Changing a minibinder against an ABC transporter ATP-binding protein

The target is an energy-coupling factor ABC transporter ATP-binding protein from Micrococcaceae.

Target sequence: MPTVAEDIDLSLRRAAAVEGSALSGEQRLERIRELLRERGLEHLENQSVFTLSGGEKQLAALTSVLAARPQILLLDEPTTLLDLRNRARLLKHLESLDQMLVLSTHDLDLAASCDEAVIIHDGRLLAQGDAGQLVQQYRTWCAEGFPNEGASEDPDSSGGAHGR

Starting binder: MRAEVEELPRGVRLRIPFGNYELVIDFEGDDVRVRVIDLDDPDDTIEASWENSGLPVPRSESRRRFAILDP

Folding the sequences together gives this model.
Amino acid sequence: MPTVAEDIDLSLRRAAAVEGSALSGEQRLERIRELLRERGLEHLENQSVFTLSGGEKQLAALTSVLAARPQILLLDEPTTLLDLRNRARLLKHLESLDQMLVLSTHDLDLAASCDEAVIIHDGRLLAQGDAGQLVQQYRTWCAEGFPNEGASEDPDSSGGAHGR
Amino acid sequence: MRAEVEELPRGVRLRIPFGNYELVIDFEGDDVRVRVIDLDDPDDTIEASWENSGLPVPRSESRRRFAILDP
């Protein structure tokens, strides 16, 4: 299918259509290269999205979403497939954004870097508040058990997740 | 500006204000439903995918980082 650059260009063009502001083809290419360089992905510019590794696909997909300059960014497990170097680059980039960011994660350092968090456990609200404090509380509950006791945090509890 | 949380029969609803909009996320089992409500025009509701999505609402200066653990 498309190259990494072509995928990002589609997002830039969609954003321009919504916002009513357009960049020339040369301006979009320069923007694409800047976005890729910021994330250490410049070597993938002309590579087919189909040939990317799982981590490369994750970073390219996030780059494409970010290219549209959304006001709210929704991220589901954004660091799961990343090696340590790419994870650090993503986290630094996310920290620099001025948009609202809502993310689900089990990456506790990422969660602790947020302003506010909620813990949803067994489909129920367990806690809400300052992200740093909640992450510390969550670590304690993972190690010692959750207060509701109705949840299975047993390592052998394979029936609660998809058989992946 | 704090998120509001309410319990649903099968899960949890988060209401997160963002400028003149409200982001509503329902976690019900494995189902996650995302809506954006324009508080100046509530009938104009935008649905979105939970996974790695951007929402095309008007630009706002509000910067917030909100984490959801163990959903």

All structures and binding outcomes here are computed predictions, not measurements.

Does the binder mutant with A3H, L23M and E51L improve on the starting design's predicted binding?

Result: No, it is a regression, and the start remains the current lead. H3 hydrogen-bonds to target E116 and Q128, which alanine already reached through its backbone. M23, on a strand, settles against target I72, L74 and V102, which leucine only grazed. In a loop, L51 removes a negative charge beside target D76. These contacts look harmless or helpful and do not explain the loss.

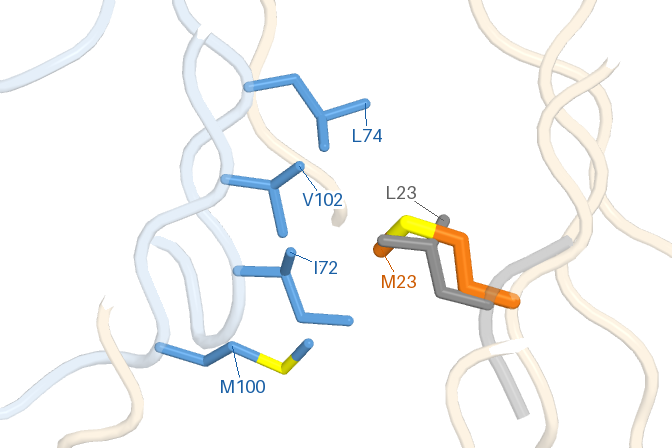
L23M near target I72, L74, M100 and V102, with the old side chain gray, the new one orange and target residues blue. Here and below, any dashes link polar atoms that lie close in one sampled model; a bond that most other predictions lack is treated as absent in the text.

Do F18Q, R63I and R65V make the modelled association less stable?

Result: Yes, far less stable, and the mutant cannot be placed reliably on the target. In the current lead, F18 rests on target I72 and M100, while the two arginines hydrogen-bond to the target backbone around L97. Polar glutamine plausibly suits that greasy patch poorly, though its effect cannot be separated from the others.

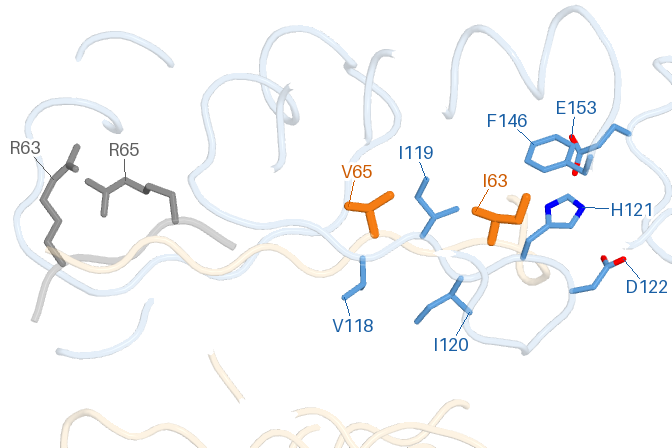
R65V and R63I laid onto the earlier design's pose, with target V118, I119, I120 and H121.

What is the call on I16K, F18Y and V57A: keep, cut or indifferent?

Result: Cut; predicted binding worsens greatly, with no dependable bound structure. Binder I16 and F18 share a strand and cover target I72, M100 and V102, whereas V57 hardly reaches the target. Bringing a charge and a hydroxyl onto this nonpolar surface is a likely cause.

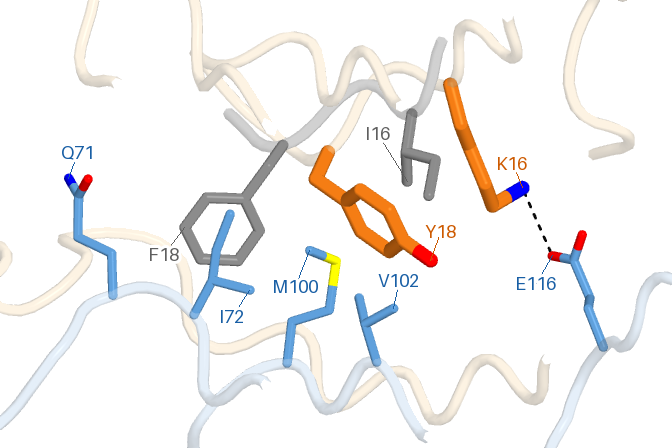
F18Y and I16K with target Q71, I72, M100, V102 and E116.

Are E51G, N52M and R64S predicted to strengthen binding?

Result: Yes, and this mutant becomes the current lead. G51 replaces a like-charge encounter with target D76 with a backbone hydrogen bond to it. N52 bonded to the backbone of target L74 and D76; M52 instead lies against L75 and the helix residues Q58, A61 and L62. S64 keeps a backbone bond to target L101 but gives up a salt bridge to E116. Less repulsion and more hydrophobic burial may outweigh the lost bonds.

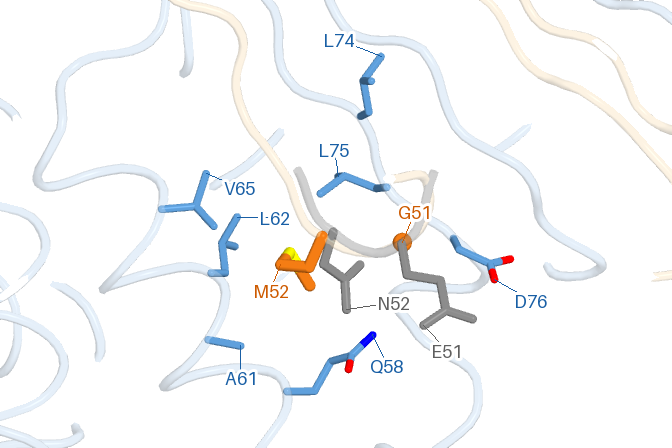
N52M and E51G with target Q58, A61, L62, L75 and D76.

Do L14Q, G51D and R65P damage computed binding?

Result: They do, severely, and no trustworthy pose emerges. Binder R65 sits in a strand whose backbone pairs with target D115 and E116, and proline, lacking an amide hydrogen, could disrupt that pairing. D51 also restores an acid where the binder met target D76, and Q14 makes the contact with target V118 polar. Any of them could contribute.

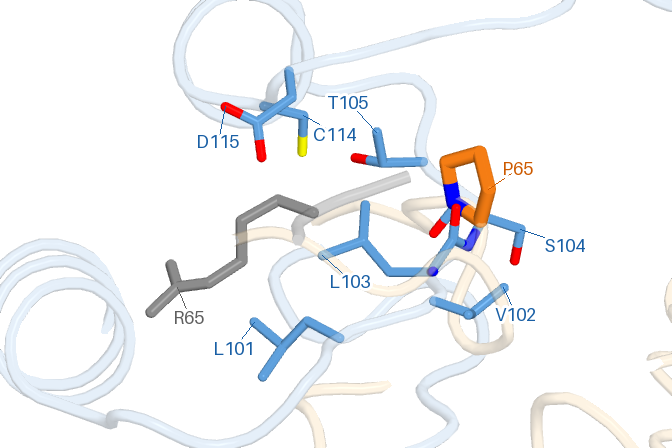
R65P laid onto the earlier design's pose, with target L101, V102, C114 and D115.

Do L14F and D70T strengthen predicted binding?

Result: No, it gets weaker. F14 extends from target V118 to I120. Near the binder's end, T70 trades aspartate's hydrogen bond to target H121 and contact with Y138 for a backbone bond to H106 and contact with I120. The trade may be unfavorable, or phenylalanine may fit its strand less well.

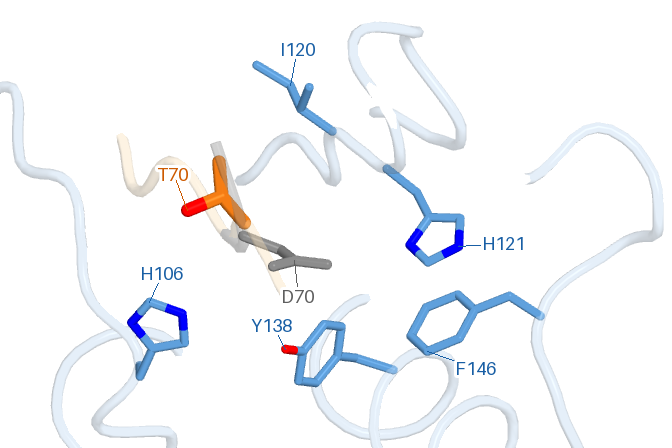
D70T with target H106, I120, H121, Y138 and F146.

Does the mutant with F27Y, R63L and R65D represent a predicted improvement?

Result: No, it is neither better nor worse, so the current lead stands. Y27 adds target S104 to its I120 contact, and L63 exchanges hydrogen bonds to the target backbone for packing against M100. D65 loses arginine's bonds to target L94 and L97 and sits near the like-charged D115, yet keeps its backbone pairing with D115 and E116. This suggests that the backbone matters more than the charge at binder position 65.

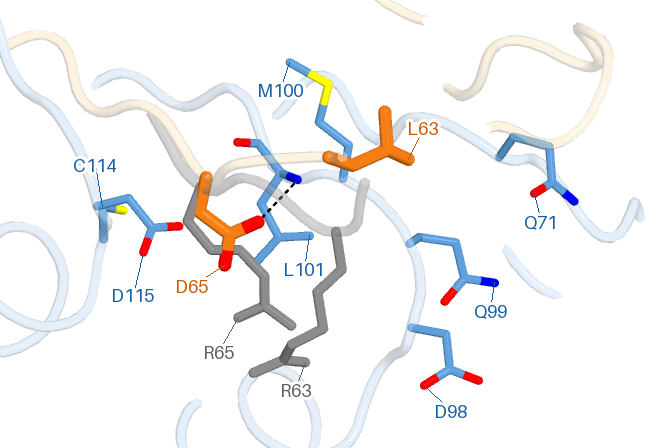
R65D and R63L with target D98, M100, L101, C114 and D115.

Do E4D, E28A and W50F make the computed association less stable?

Result: Yes, stability falls. Binder positions 4 and 28 have little or no target contact before or after. F50 retains tryptophan's partners, including target L74, V102 and L103, and adds L75, but binder I16 and I68 lose packing. The smaller ring may fill the space over these target strands less fully.

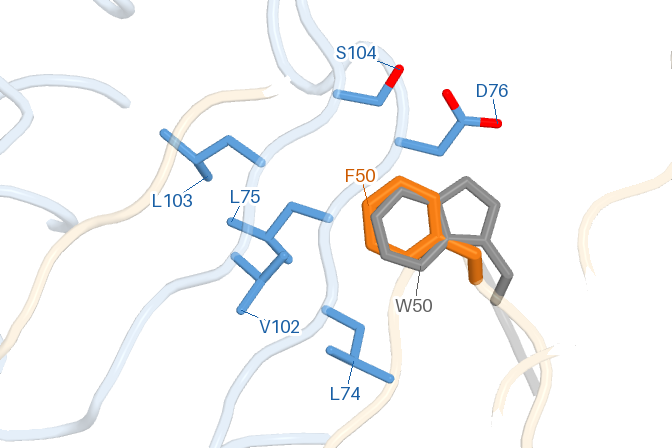
W50F with target L74, L75, D76, V102, L103 and S104.

Keep, cut or indifferent on V34I, L55T and P71E?

Result: Cut; modelled binding worsens. I34 touches target L74 as valine did, and the terminal E71 gains hydrogen bonds to target I120 and Y138. T55 preserves strand pairing with target Q71 and I72 but loses leucine's packing against I72 and L74. A small polar side chain probably covers that hydrophobic pair poorly.

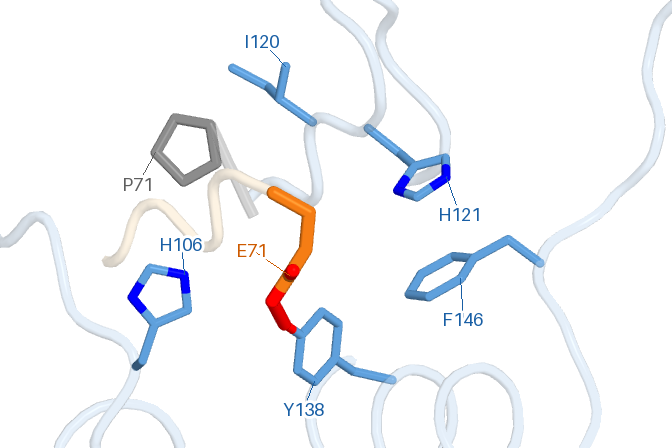
P71E, with the old binder laid onto the new pose, near target I120, H121, Y138 and F146.

Are E7H, F27Y and A67K expected to strengthen binding?

Result: No, they are predicted to weaken it. H7 stays peripheral, and Y27 keeps the contact with target I120. Binder A67 points into a pocket lined by target A111, C114 and A117. Lysine keeps the backbone bonds and reaches L103 while losing A117, and its length and charge seem ill-suited to this nonpolar site.

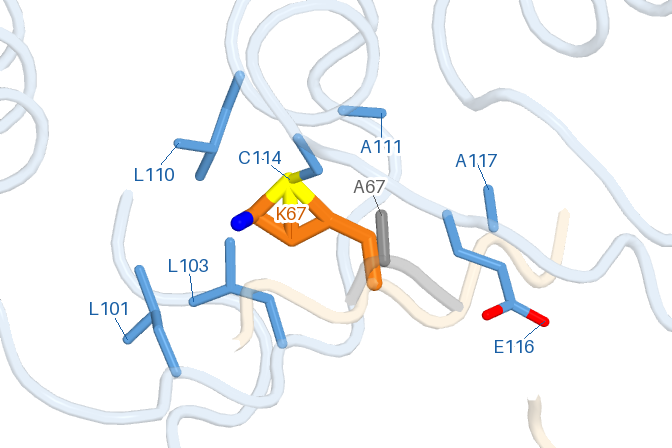
A67K with target L103, A111, C114 and A117.

Do P56R and A67V damage predicted binding?

Result: They don't; it improves, and both enter the current lead. Where proline had no lasting contact, loop residue R56 forms a salt bridge with target E19 and hydrogen-bonds to the backbone of target R69. V67 keeps alanine's contacts and adds target L103, as a compact, uncharged side chain that favors strands might. Either change, or both, could account for the gain.

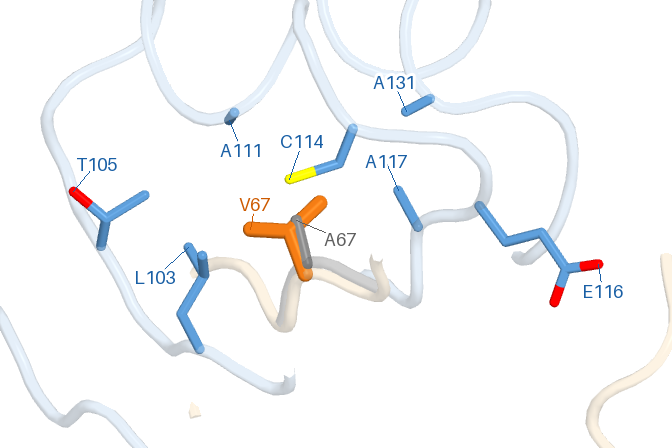
A67V with target L103, A111, C114 and A117.

Do M1A, L55I and P71L strengthen modelled binding?

Result: Yes, and this mutant takes over as the current lead. I55 keeps the strand pairing and covers both target I72 and L74, whereas leucine in the previous lead covered only I72. L71 leans on target I120, where proline met S104. Binder position 1 still only brushes target E116. Better hydrophobic coverage is a reasonable explanation, though no change is tested alone.

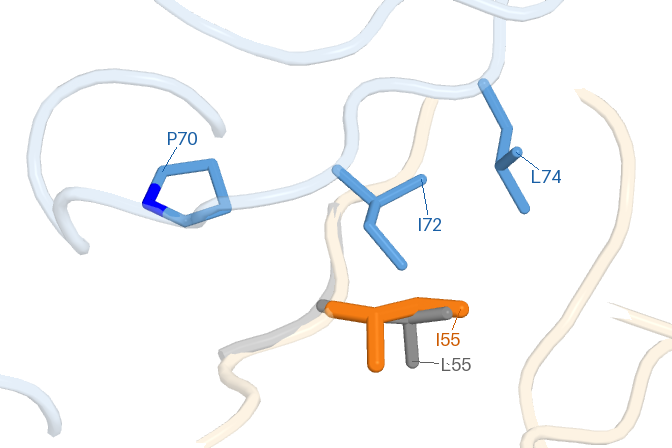
L55I with target P70, I72 and L74.

Is the mutant with V36F, W50Y and I68L an improvement in computed binding?

Result: No, it is a step back. F36 makes firmer contact with target I72. Y50 gains hydrogen bonds to target S104 but loses tryptophan's packing against V102 and L103, while L68 keeps its backbone bonds and loses target I120. The new polar bonds may not repay the lost hydrophobic contact.

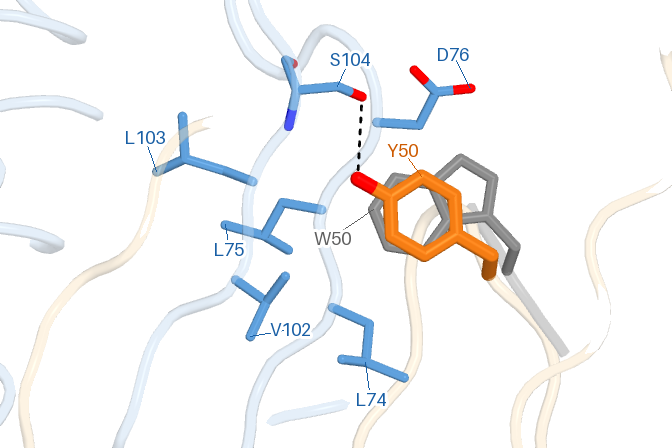
W50Y with target L74, D76, V102, L103 and S104.

Do R10K, G51N and I55V make the predicted association less stable?

Result: No, stability is about the same, and the changes are not carried forward. Binder position 10 has no steady target contact either way. N51 loses glycine's backbone bonds to target L75 and D76, but binder M52 gains one to L74, perhaps compensating. V55 lets go of target L74 yet remains a nonpolar cover for I72.

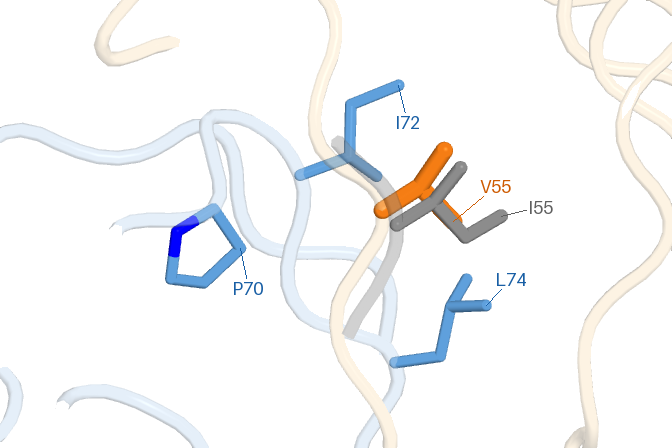
I55V with target P70, I72 and L74.

What is the verdict on L23V and L71Q: keep, cut or indifferent?

Result: Indifferent; predicted binding is flat and the current lead stays. V23 rests against target I72 and M100, which leucine only skimmed, while Q71 largely gives up target I120. The effects may cancel, or both may be small.

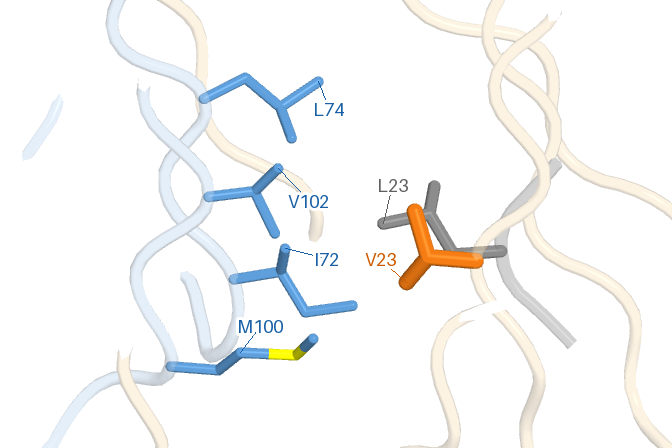
L23V with target I72, L74, M100 and V102.

Do S60L, L69H and L71T damage modelled binding?

Result: They do; it suffers. L60 adds target M100 to its Q71 contact. H69 keeps leucine's strand pairing and contacts with target I119 and Y138, adding hydrogen bonds to T105 and Y138. T71 swaps packing against target I120 for hydrogen bonds to I120 and H121, while binder D70 loses H121. The added bonds may not offset that loss and the cost of pulling polar groups out of water.

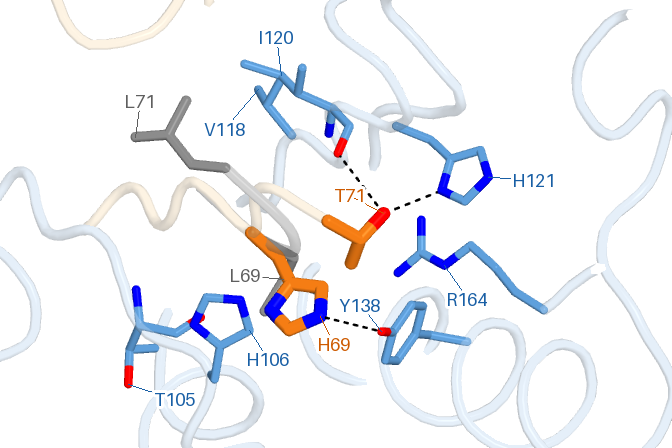
L69H and L71T with target T105, H106, I120, H121 and Y138.

The best design overall carries M1A, E51G, N52M, L55I, P56R, R64S, A67V and P71L, and is predicted to bind far better than the start, with a confidently modelled interface.

Final binder: ARAEVEELPRGVRLRIPFGNYELVIDFEGDDVRVRVIDLDDPDDTIEASWGMSGIRVPRSESRSRFVILDL

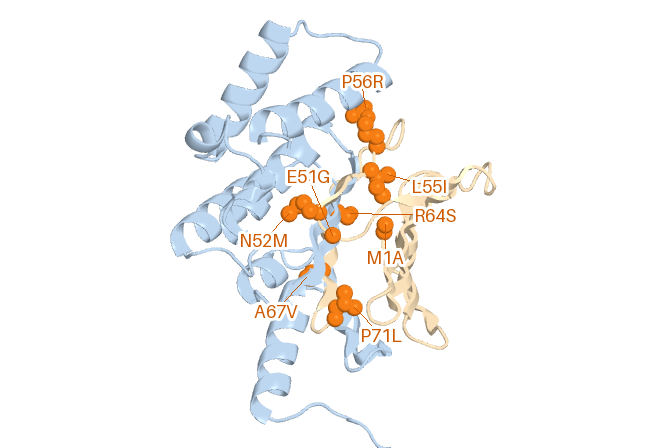
The final complex, with the target pale blue, the binder pale orange and side chains that differ from the start as orange spheres.

What does this target want from a binder?

The predictions favor backbone pairing with the target's strands, backed by hydrophobic side chains. Binder residues 64 to 69 pair with target L101 to T105 on one side and D115 to I120 on the other, while binder 51, 53 and 55 pair along target Q71 to D76.

Around that frame, they favor nonpolar binder residues at 16 and 18 over target I72 and M100, tryptophan at 50, methionine at 52 against the target helix, a branched hydrophobic residue at 55 and a compact one at 67. The best design also retains F66, I68, L69 and D70, with an uncharged residue at 51 and arginine at 56 facing target E19. Binder positions 63, 65 and 71 tolerate some variety.

Because the changes come in groups, the cautions are inferences too. The predictions disfavor proline in the paired strand, polar residues at binder 16, 18 or 55, an acid beside target D76, lysine at binder 67 and smaller rings at 50. Extra hydrogen bonds alone do not ensure better predicted binding.